Substitutions in a minibinder against a PqqD family protein

The target is a PqqD family protein from Candidatus Schekmanbacteria, possibly a single domain of it.

Target sequence: MEKTEEKKERFVFKDLGDELLIYDSQSDNAHFLNGTAKLVFELIQKNCSFDEIEEEIRKKFKVSDDKNVASEIKKTCEDLKTKGLL

Its site includes an exposed strand, Asp28 to Leu33, and a neighboring sheet face bearing Leu21 and Tyr23. Alongside lies a largely hydrophobic groove among helices and loops, lined by Thr36, Val40, Ile57, Phe61 and Leu80.

Starting binder: KKKKKKKEEEEDEEEEENKFSFNIIKIQDPPLIREIIRVVRDFLRKNPDADEEEIKKTARRIARILGKENGLSKEEVKILTKLAIVFFEIFKKQ

In silico complex, binder last:
Amino acid sequence: MEKTEEKKERFVFKDLGDELLIYDSQSDNAHFLNGTAKLVFELIQKNCSFDEIEEEIRKKFKVSDDKNVASEIKKTCEDLKTKGLL
Amino acid sequence: KKKKKKKEEEEDEEEEENKFSFNIIKIQDPPLIREIIRVVRDFLRKNPDADEEEIKKTARRIARILGKENGLSKEEVKILTKLAIVFFEIFKKQ
Repeated sequence: MEKTEEKKERFVFKDLGDELLIYDSQSDNAHFLNGTAKLVFELIQKNCSFDEIEEEIRKKFKVSDDKNVASEIKKTCEDLKTKGLL
Repeated sequence: KKKKKKKEEEEDEEEEENKFSFNIIKIQDPPLIREIIRVVRDFLRKNPDADEEEIKKTARRIARILGKENGLSKEEVKILTKLAIVFFEIFKKQ
């Protein structure tokens, strides 16, 4: 039985491997997240803490210890929130 | 001094660091997105048997044409290409 014809899928997520595209079918906006922003988005959806997200970023992207990744994660989350994706 | 000659070493080394960024690009242009959708749907109607290679080629062509008309950068055109491919996937499943 498919009664899923209503538009219950406002957001279409396309995993592009190392990037993520998000299309908002209601407003006709699209967002393109590069690899680091994609990982932040995915881990926030899993309710990971900012500290956990930083650990995963540093594992995957080989970032120097002196880079302020925490600040970038916060800015990315604020940007996602402003864009209505969080 | 504590600056120690920063000659270089640490802040210059990095090409790898130059590639490390957190980037979210928003395409907030509903008329452009609707035009992509219209062209994608029209192509699928006229070419119901198009294979994946032809779809990718067409997506790039659509993005280049519409990107040029809208003054988009080369990077933005690459993003539009990926968006067009997503629309092909959505509408090809009928």

This 94-residue minibinder paired its strand with the target's, placed the preceding loop in the groove, and laid its second and fourth helices on the sheet. All structures and effects described here came from computation, and none from experiment. Each variant was built on and compared with the incumbent, the best design so far. Substitutions always refer to the binder.

Variant 1. Changing isoleucine 25 to glutamate and isoleucine 27 to arginine decreased predicted affinity. The isoleucines had formed backbone hydrogen bonds with target Phe32 and Ala30, and Ile25 had also packed against the Phe32 ring. The variant could not be placed reliably, perhaps because charged side chains suit this hydrophobic face poorly.

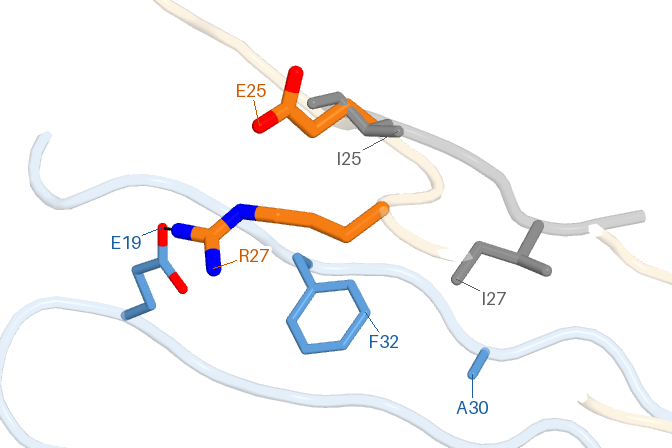
Isoleucine 25 to glutamate and isoleucine 27 to arginine near target Glu19, Ala30 and Phe32, with old side chains gray, new ones orange and target residues blue. Each close-up shows one of several predicted models, with close polar atoms joined by dashes; some don't hold up in repeat predictions, and the text doesn't count them.

Variant 2. With serine 21 to valine and lysine 26 to asparagine, predicted affinity increased greatly. Valine kept the backbone hydrogen bonds to target Asn34 and Thr36. Asparagine added a hydrogen bond to target His31 and removed a positive charge beside target Lys83, plausibly easing repulsion. Neither substitution was tested alone, and both entered the incumbent.

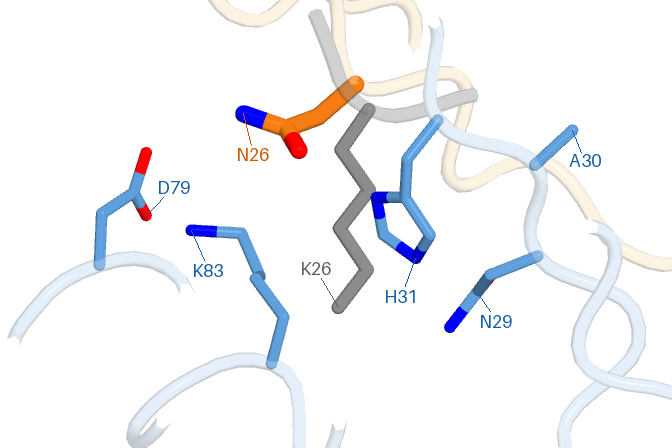
Lysine 26 to asparagine beside target Asn29, His31 and Lys83.

Variant 3. Glutamate 11 to arginine, phenylalanine 22 to tyrosine and glutamate 89 to glutamine sharply decreased predicted affinity. No dependable binding mode emerged. Binder Phe22 had sat against target Val40, Ile57 and Ile73, where an added hydroxyl might be costly to bury. Glutamine also could not reproduce the salt bridge to target Lys14, while position 11 had made no lasting contact.

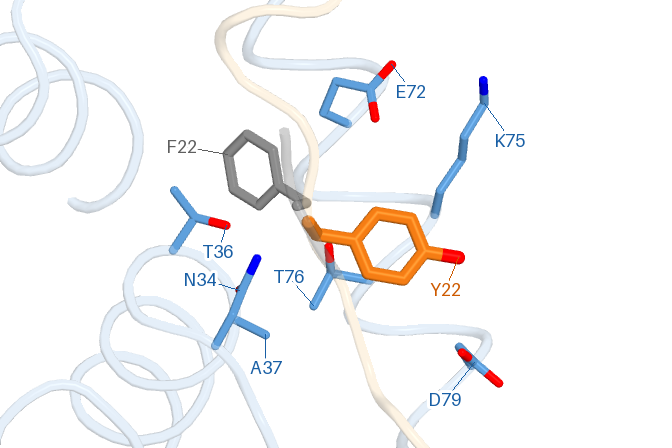
Phenylalanine 22 to tyrosine among target Thr36, Ala37, Glu72 and Thr76.

Variant 4. Predicted affinity increased with asparagine 26 to threonine, glutamate 76 to arginine and isoleucine 79 to lysine. Threonine preserved the hydrogen bond to target His31, and position 76 stayed off the interface. The new lysine still packed on target Phe32 and added a salt bridge to target Glu19. Its hydrocarbon stem and charged tip seem suited to that mixed surface. All three were carried forward.

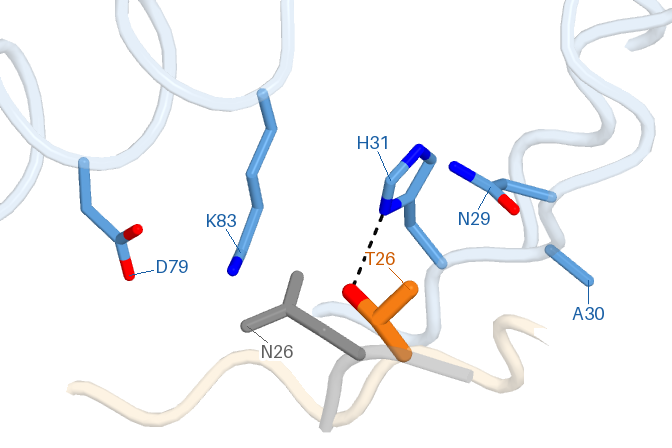
Asparagine 26 to threonine near target His31 and Lys83.

Variant 5. Phenylalanine 20 to leucine, glutamine 28 to asparagine and glutamate 75 to valine together increased predicted affinity. Leucine kept target Phe61, Val63 and Lys67 as neighbors but lost Thr36, Ile57 and Val69. Binder Asn28 still met target Asn29, and position 75 stayed clear of the target. Binder Thr26 gained a hydrogen bond to target Lys83, though the contacts do not clearly explain the improvement. This variant became the incumbent.

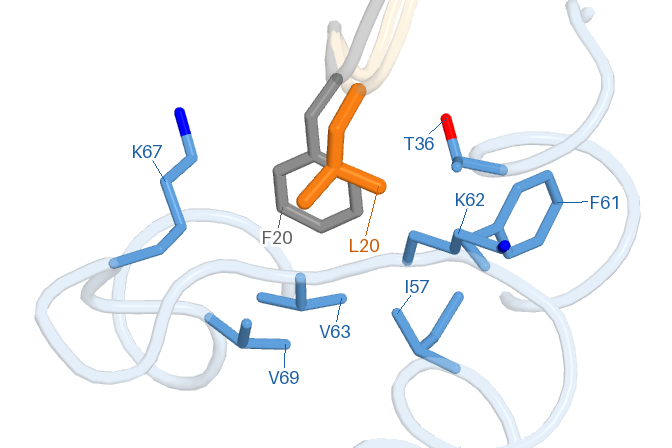
Phenylalanine 20 to leucine near target Phe61, Val63 and Lys67.

Variant 6. Isoleucine 25 to leucine with aspartate 49 to glycine left predicted affinity essentially unchanged. Leucine maintained strand pairing and restored the packing on target Phe32 that the incumbent's isoleucine lacked, while binder Val86 lost target Leu21. Position 49 lay outside the interface. The incumbent was retained.

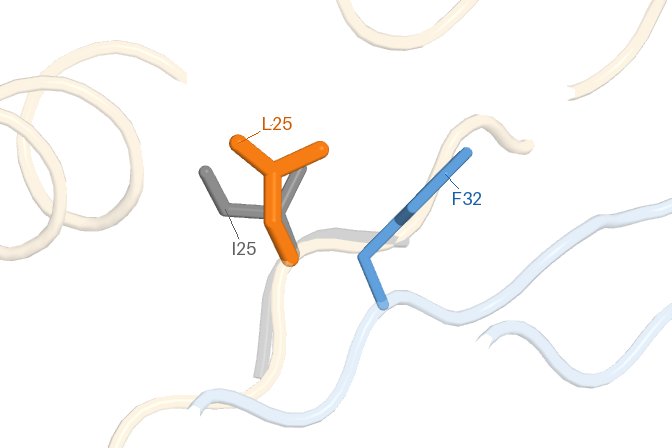
Isoleucine 25 to leucine beside target Phe32.

Variant 7. Combining isoleucine 25 to leucine with threonine 26 to glutamine made little difference to predicted affinity. Leucine again packed on target Phe32. Glutamine lay against target His31 and Lys83 without threonine's hydrogen bonds, suggesting that those bonds were dispensable or that added packing offset their loss.

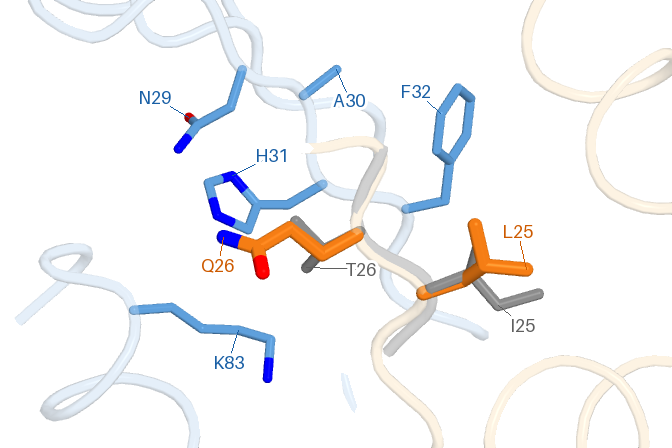
Threonine 26 to glutamine and isoleucine 25 to leucine near target His31, Phe32 and Lys83.

Variant 8. After lysine 82 to histidine and leucine 83 to phenylalanine, predicted affinity held steady. Histidine stayed against target Leu16 but gave up the salt bridge to target Glu19. Phenylalanine kept target Leu21 and Ala30 and also reached Tyr23. The loss and gain may have cancelled, and neither substitution was kept.

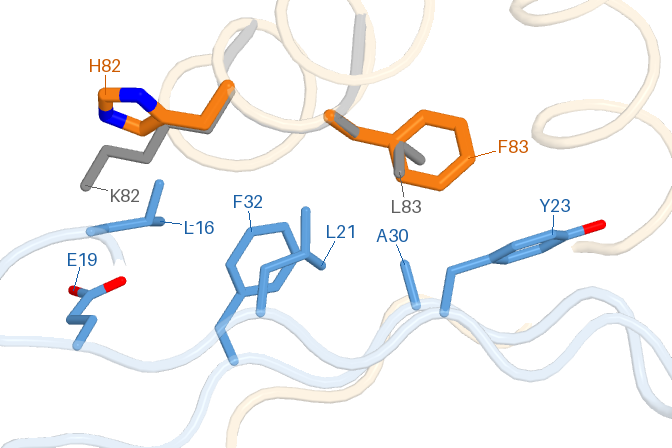
Leucine 83 to phenylalanine and lysine 82 to histidine near target Leu16, Glu19, Leu21 and Tyr23.

Variant 9. Proline 30 to tyrosine and valine 86 to methionine caused a large decrease in predicted affinity. The binder shifted: tyrosine lacked proline's contact with target Asp28, and methionine met target Leu16 instead of Lys14 and Leu21. Binder Ile33 left target Tyr23 and Asn29, and binder Arg34 lost its salt bridge to Asp28. Either larger side chain could have unseated the helices.

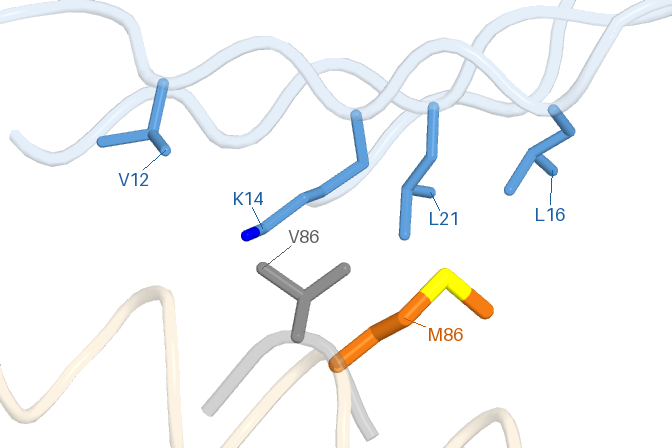
Valine 86 to methionine among target Val12, Lys14, Leu16 and Leu21.

Variant 10. Proline 30 to histidine, isoleucine 33 to arginine and arginine 34 to tyrosine also decreased predicted affinity substantially. The new arginine took over the salt bridge to target Asp28 and hydrogen-bonded to the backbone of target Ser27. However, isoleucine's packing on target Tyr23 and Asn29 vanished, and neither new ring found a stable partner. Polar bonds apparently could not replace the close fit.

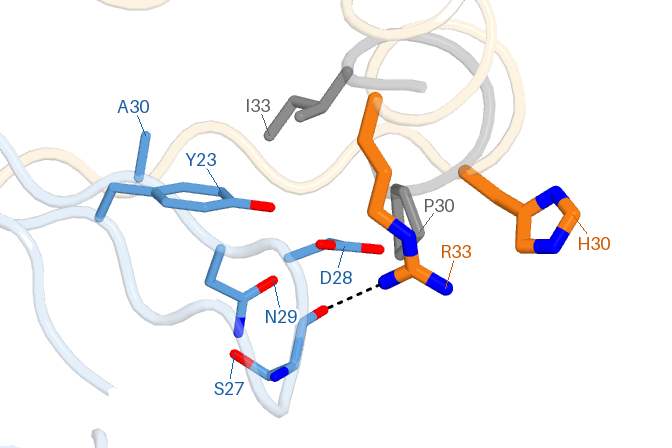
Isoleucine 33 to arginine and proline 30 to histidine near target Tyr23, Ser27 and Asp28.

Variant 11. Asparagine 18 to glycine, glutamate 69 to lysine and lysine 93 to alanine had no appreciable effect on predicted affinity. None of these positions consistently touched the target before or after, which probably explains the tolerance. The incumbent stood.

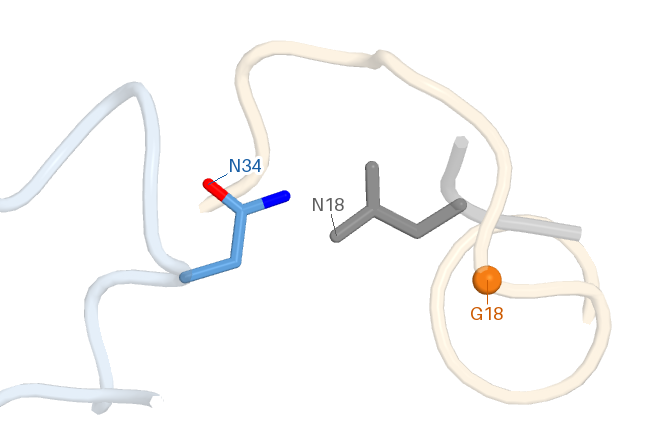
Asparagine 18 to glycine, with target Asn34.

Variant 12. Predicted affinity decreased steeply with glutamate 15 to glutamine and leucine 83 to asparagine. The complex no longer had a well-defined arrangement. Neutralizing binder Glu15 should have eased repulsion from target Glu19, so the likelier cause was the polar asparagine, replacing a leucine that had covered target Leu21 and Ala30.

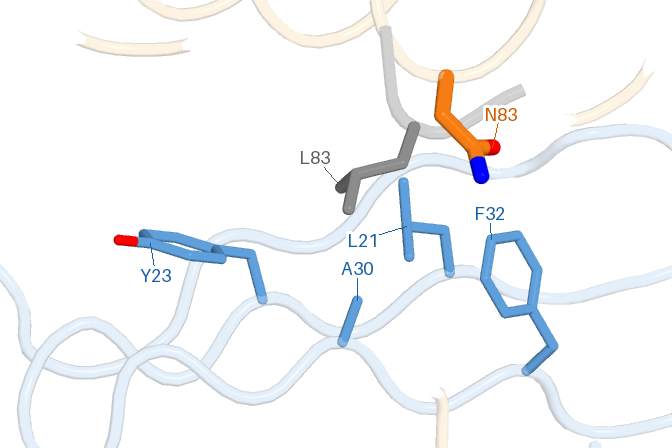
Leucine 83 to asparagine near target Leu21, Tyr23 and Ala30.

Variant 13. Phenylalanine 22 to glutamate, threonine 26 to asparagine and isoleucine 27 to tryptophan greatly decreased predicted affinity. Glutamate only grazed target Asn34 and Thr36, abandoning the groove. Tryptophan still touched target Phe32 but lost the backbone bond to Ala30, and backbone bonds to target Asn34 also broke. Asparagine, accommodated at position 26 earlier, kept the bond to target His31 and seems the least likely cause.

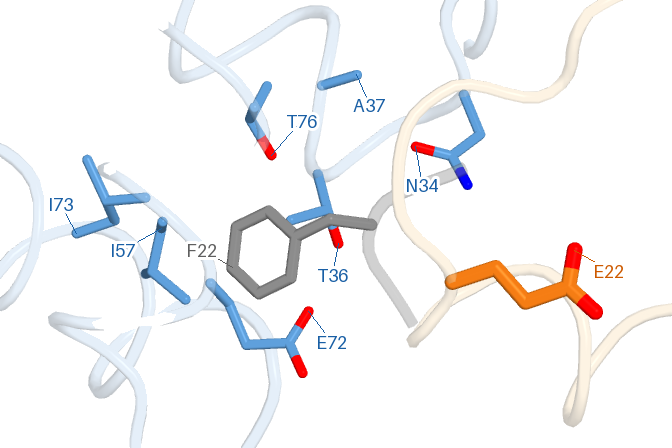
Phenylalanine 22 to glutamate among target Thr36, Ile57 and Glu72.

Variant 14. A large decrease in predicted affinity followed isoleucine 24 to asparagine, isoleucine 33 to lysine and leucine 83 to phenylalanine. The binder's placement became uncertain. Phenylalanine had been tolerated in variant 8, which points toward the isoleucines. Binder Ile24 had packed against target Leu33 and Leu80, and Ile33 against target Tyr23, surfaces that polar replacements would probably cover poorly.

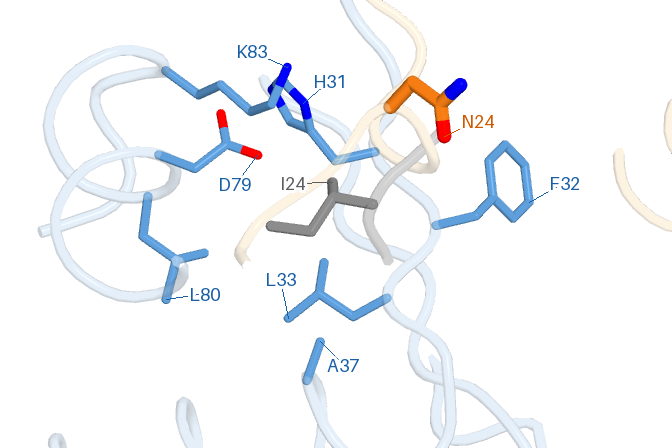
Isoleucine 24 to asparagine near target Leu33 and Leu80, with the variant laid onto the earlier design's pose.

Variant 15. With threonine 26 to serine, proline 30 to serine and glutamate 89 to alanine, predicted affinity decreased markedly. Binder Ser26 kept only the hydrogen bond to target His31, Ser30 lost target Asp28, and Ala89 could not form the salt bridge to target Lys14. As in variant 9, binder Ile33 and Arg34 lost contacts, hinting that proline helped position their helix.

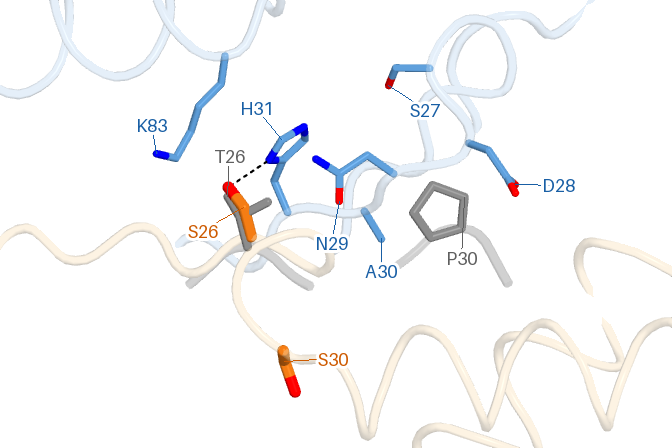
Threonine 26 to serine and proline 30 to serine near target Asp28, His31 and Lys83.

Variant 16. Isoleucine 24 to tryptophan, threonine 26 to aspartate and isoleucine 33 to tyrosine decreased predicted affinity by a wide margin. The binder moved, leaving tryptophan with a backbone bond to target Asn34 in place of isoleucine's packing. Aspartate lost its hold on target His31 and Lys83, and tyrosine landed on target Phe32. The bulky rings may not have fitted the original spaces.

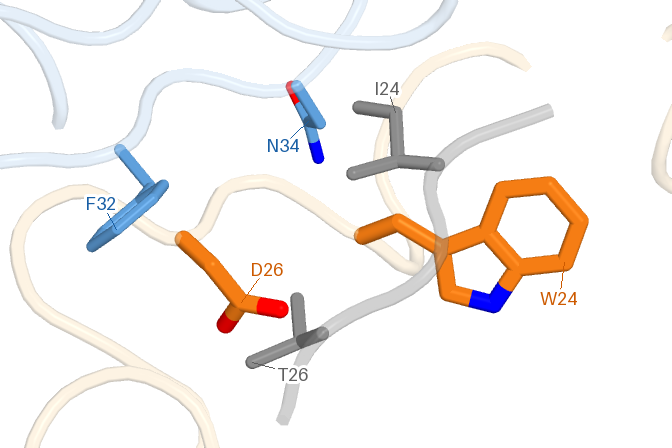
Isoleucine 24 to tryptophan and threonine 26 to aspartate near target Phe32 and Asn34, with the old binder laid onto the new pose.

Variant 17. Leucine 20 to methionine, isoleucine 25 to arginine and valine 86 to lysine produced a severe decrease in predicted affinity. No trustworthy complex was obtained. Methionine was a conservative replacement beside target Phe61, so the charges look more responsible. Arginine occupied the strand position paired with target Phe32, and lysine replaced a valine that had touched target Leu21 and the positively charged Lys14.

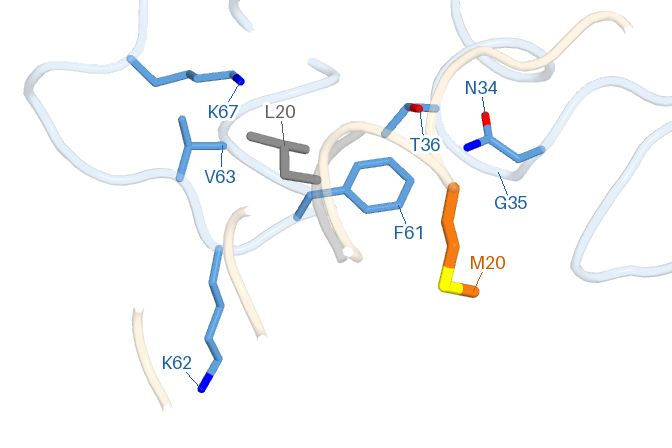
Leucine 20 to methionine near target Phe61, Val63 and Lys67, with the variant laid onto the earlier design's pose.

Variant 18. Predicted affinity decreased with phenylalanine 22 to serine, aspartate 29 to histidine and phenylalanine 87 to histidine. Serine formed hydrogen bonds with target Glu72, Lys75 and Thr76 but no longer reached Val40 or Ile57. Binder His87 lost the contact with target Tyr23, while position 29 remained marginal. The new bonds apparently did not repay the lost aromatic packing.

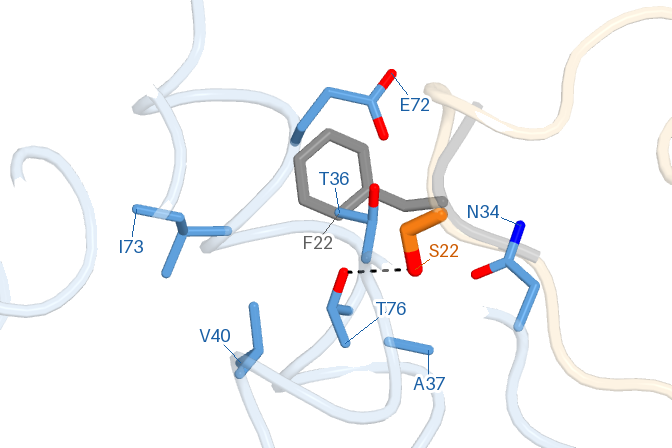
Phenylalanine 22 to serine among target Thr36, Val40, Glu72 and Thr76.

Variant 19. Isoleucine 25 to leucine, aspartate 29 to asparagine and proline 31 to alanine left predicted affinity about where it was. Leucine once more packed on target Phe32, position 29 merely brushed target Asp28 and Asn29, and position 31 made no persistent contact. None was adopted.

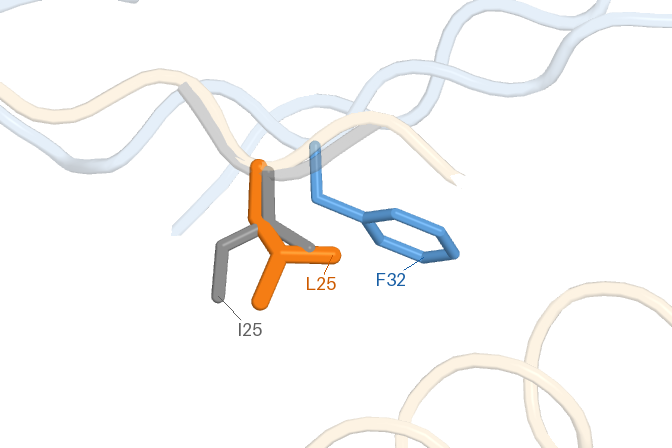
Isoleucine 25 to leucine with target Phe32.

The best design overall was variant 5, with a confidently modelled interface and much higher predicted affinity than the start. Its accumulated substitutions gave it Leu20, Val21, Thr26, Asn28, Val75, Arg76 and Lys79.

Final binder: KKKKKKKEEEEDEEEEENKLVFNIITINDPPLIREIIRVVRDFLRKNPDADEEEIKKTARRIARILGKENGLSKVRVKKLTKLAIVFFEIFKKQ

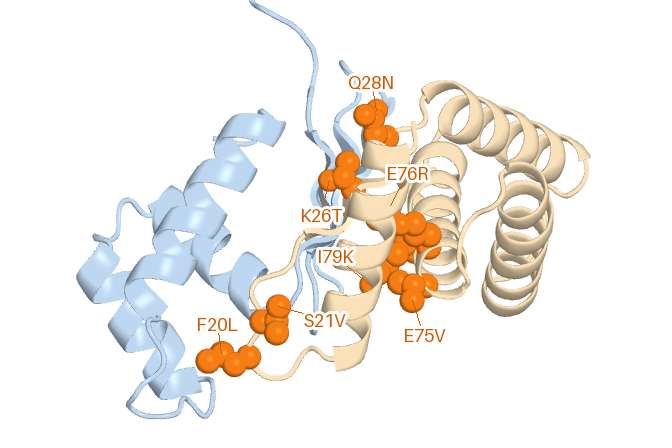
The final complex, with the target pale blue, the binder pale orange and side chains that differ from the start as orange spheres.

Because substitutions came in groups, preferences at single positions remain inferences. The predictions favored a binder strand paired with target Ala30 to Asn34, carrying isoleucine at 24 and 27, isoleucine or leucine at 25, and a neutral polar residue such as threonine at 26, facing target His31. In the groove, they favored leucine at binder position 20 and phenylalanine at 22.

Over the sheet, the preferred binder residues were Pro30, Ile33, leucine or phenylalanine at 83, Val86 and Phe87. Around this packing, binder Arg34, Lys79 and Glu89 complemented target Asp28, Glu19 and Lys14, respectively. The predictions argued against putting polar or charged groups in the hydrophobic positions, crowding positions 24 and 27 with tryptophan, or replacing Pro30.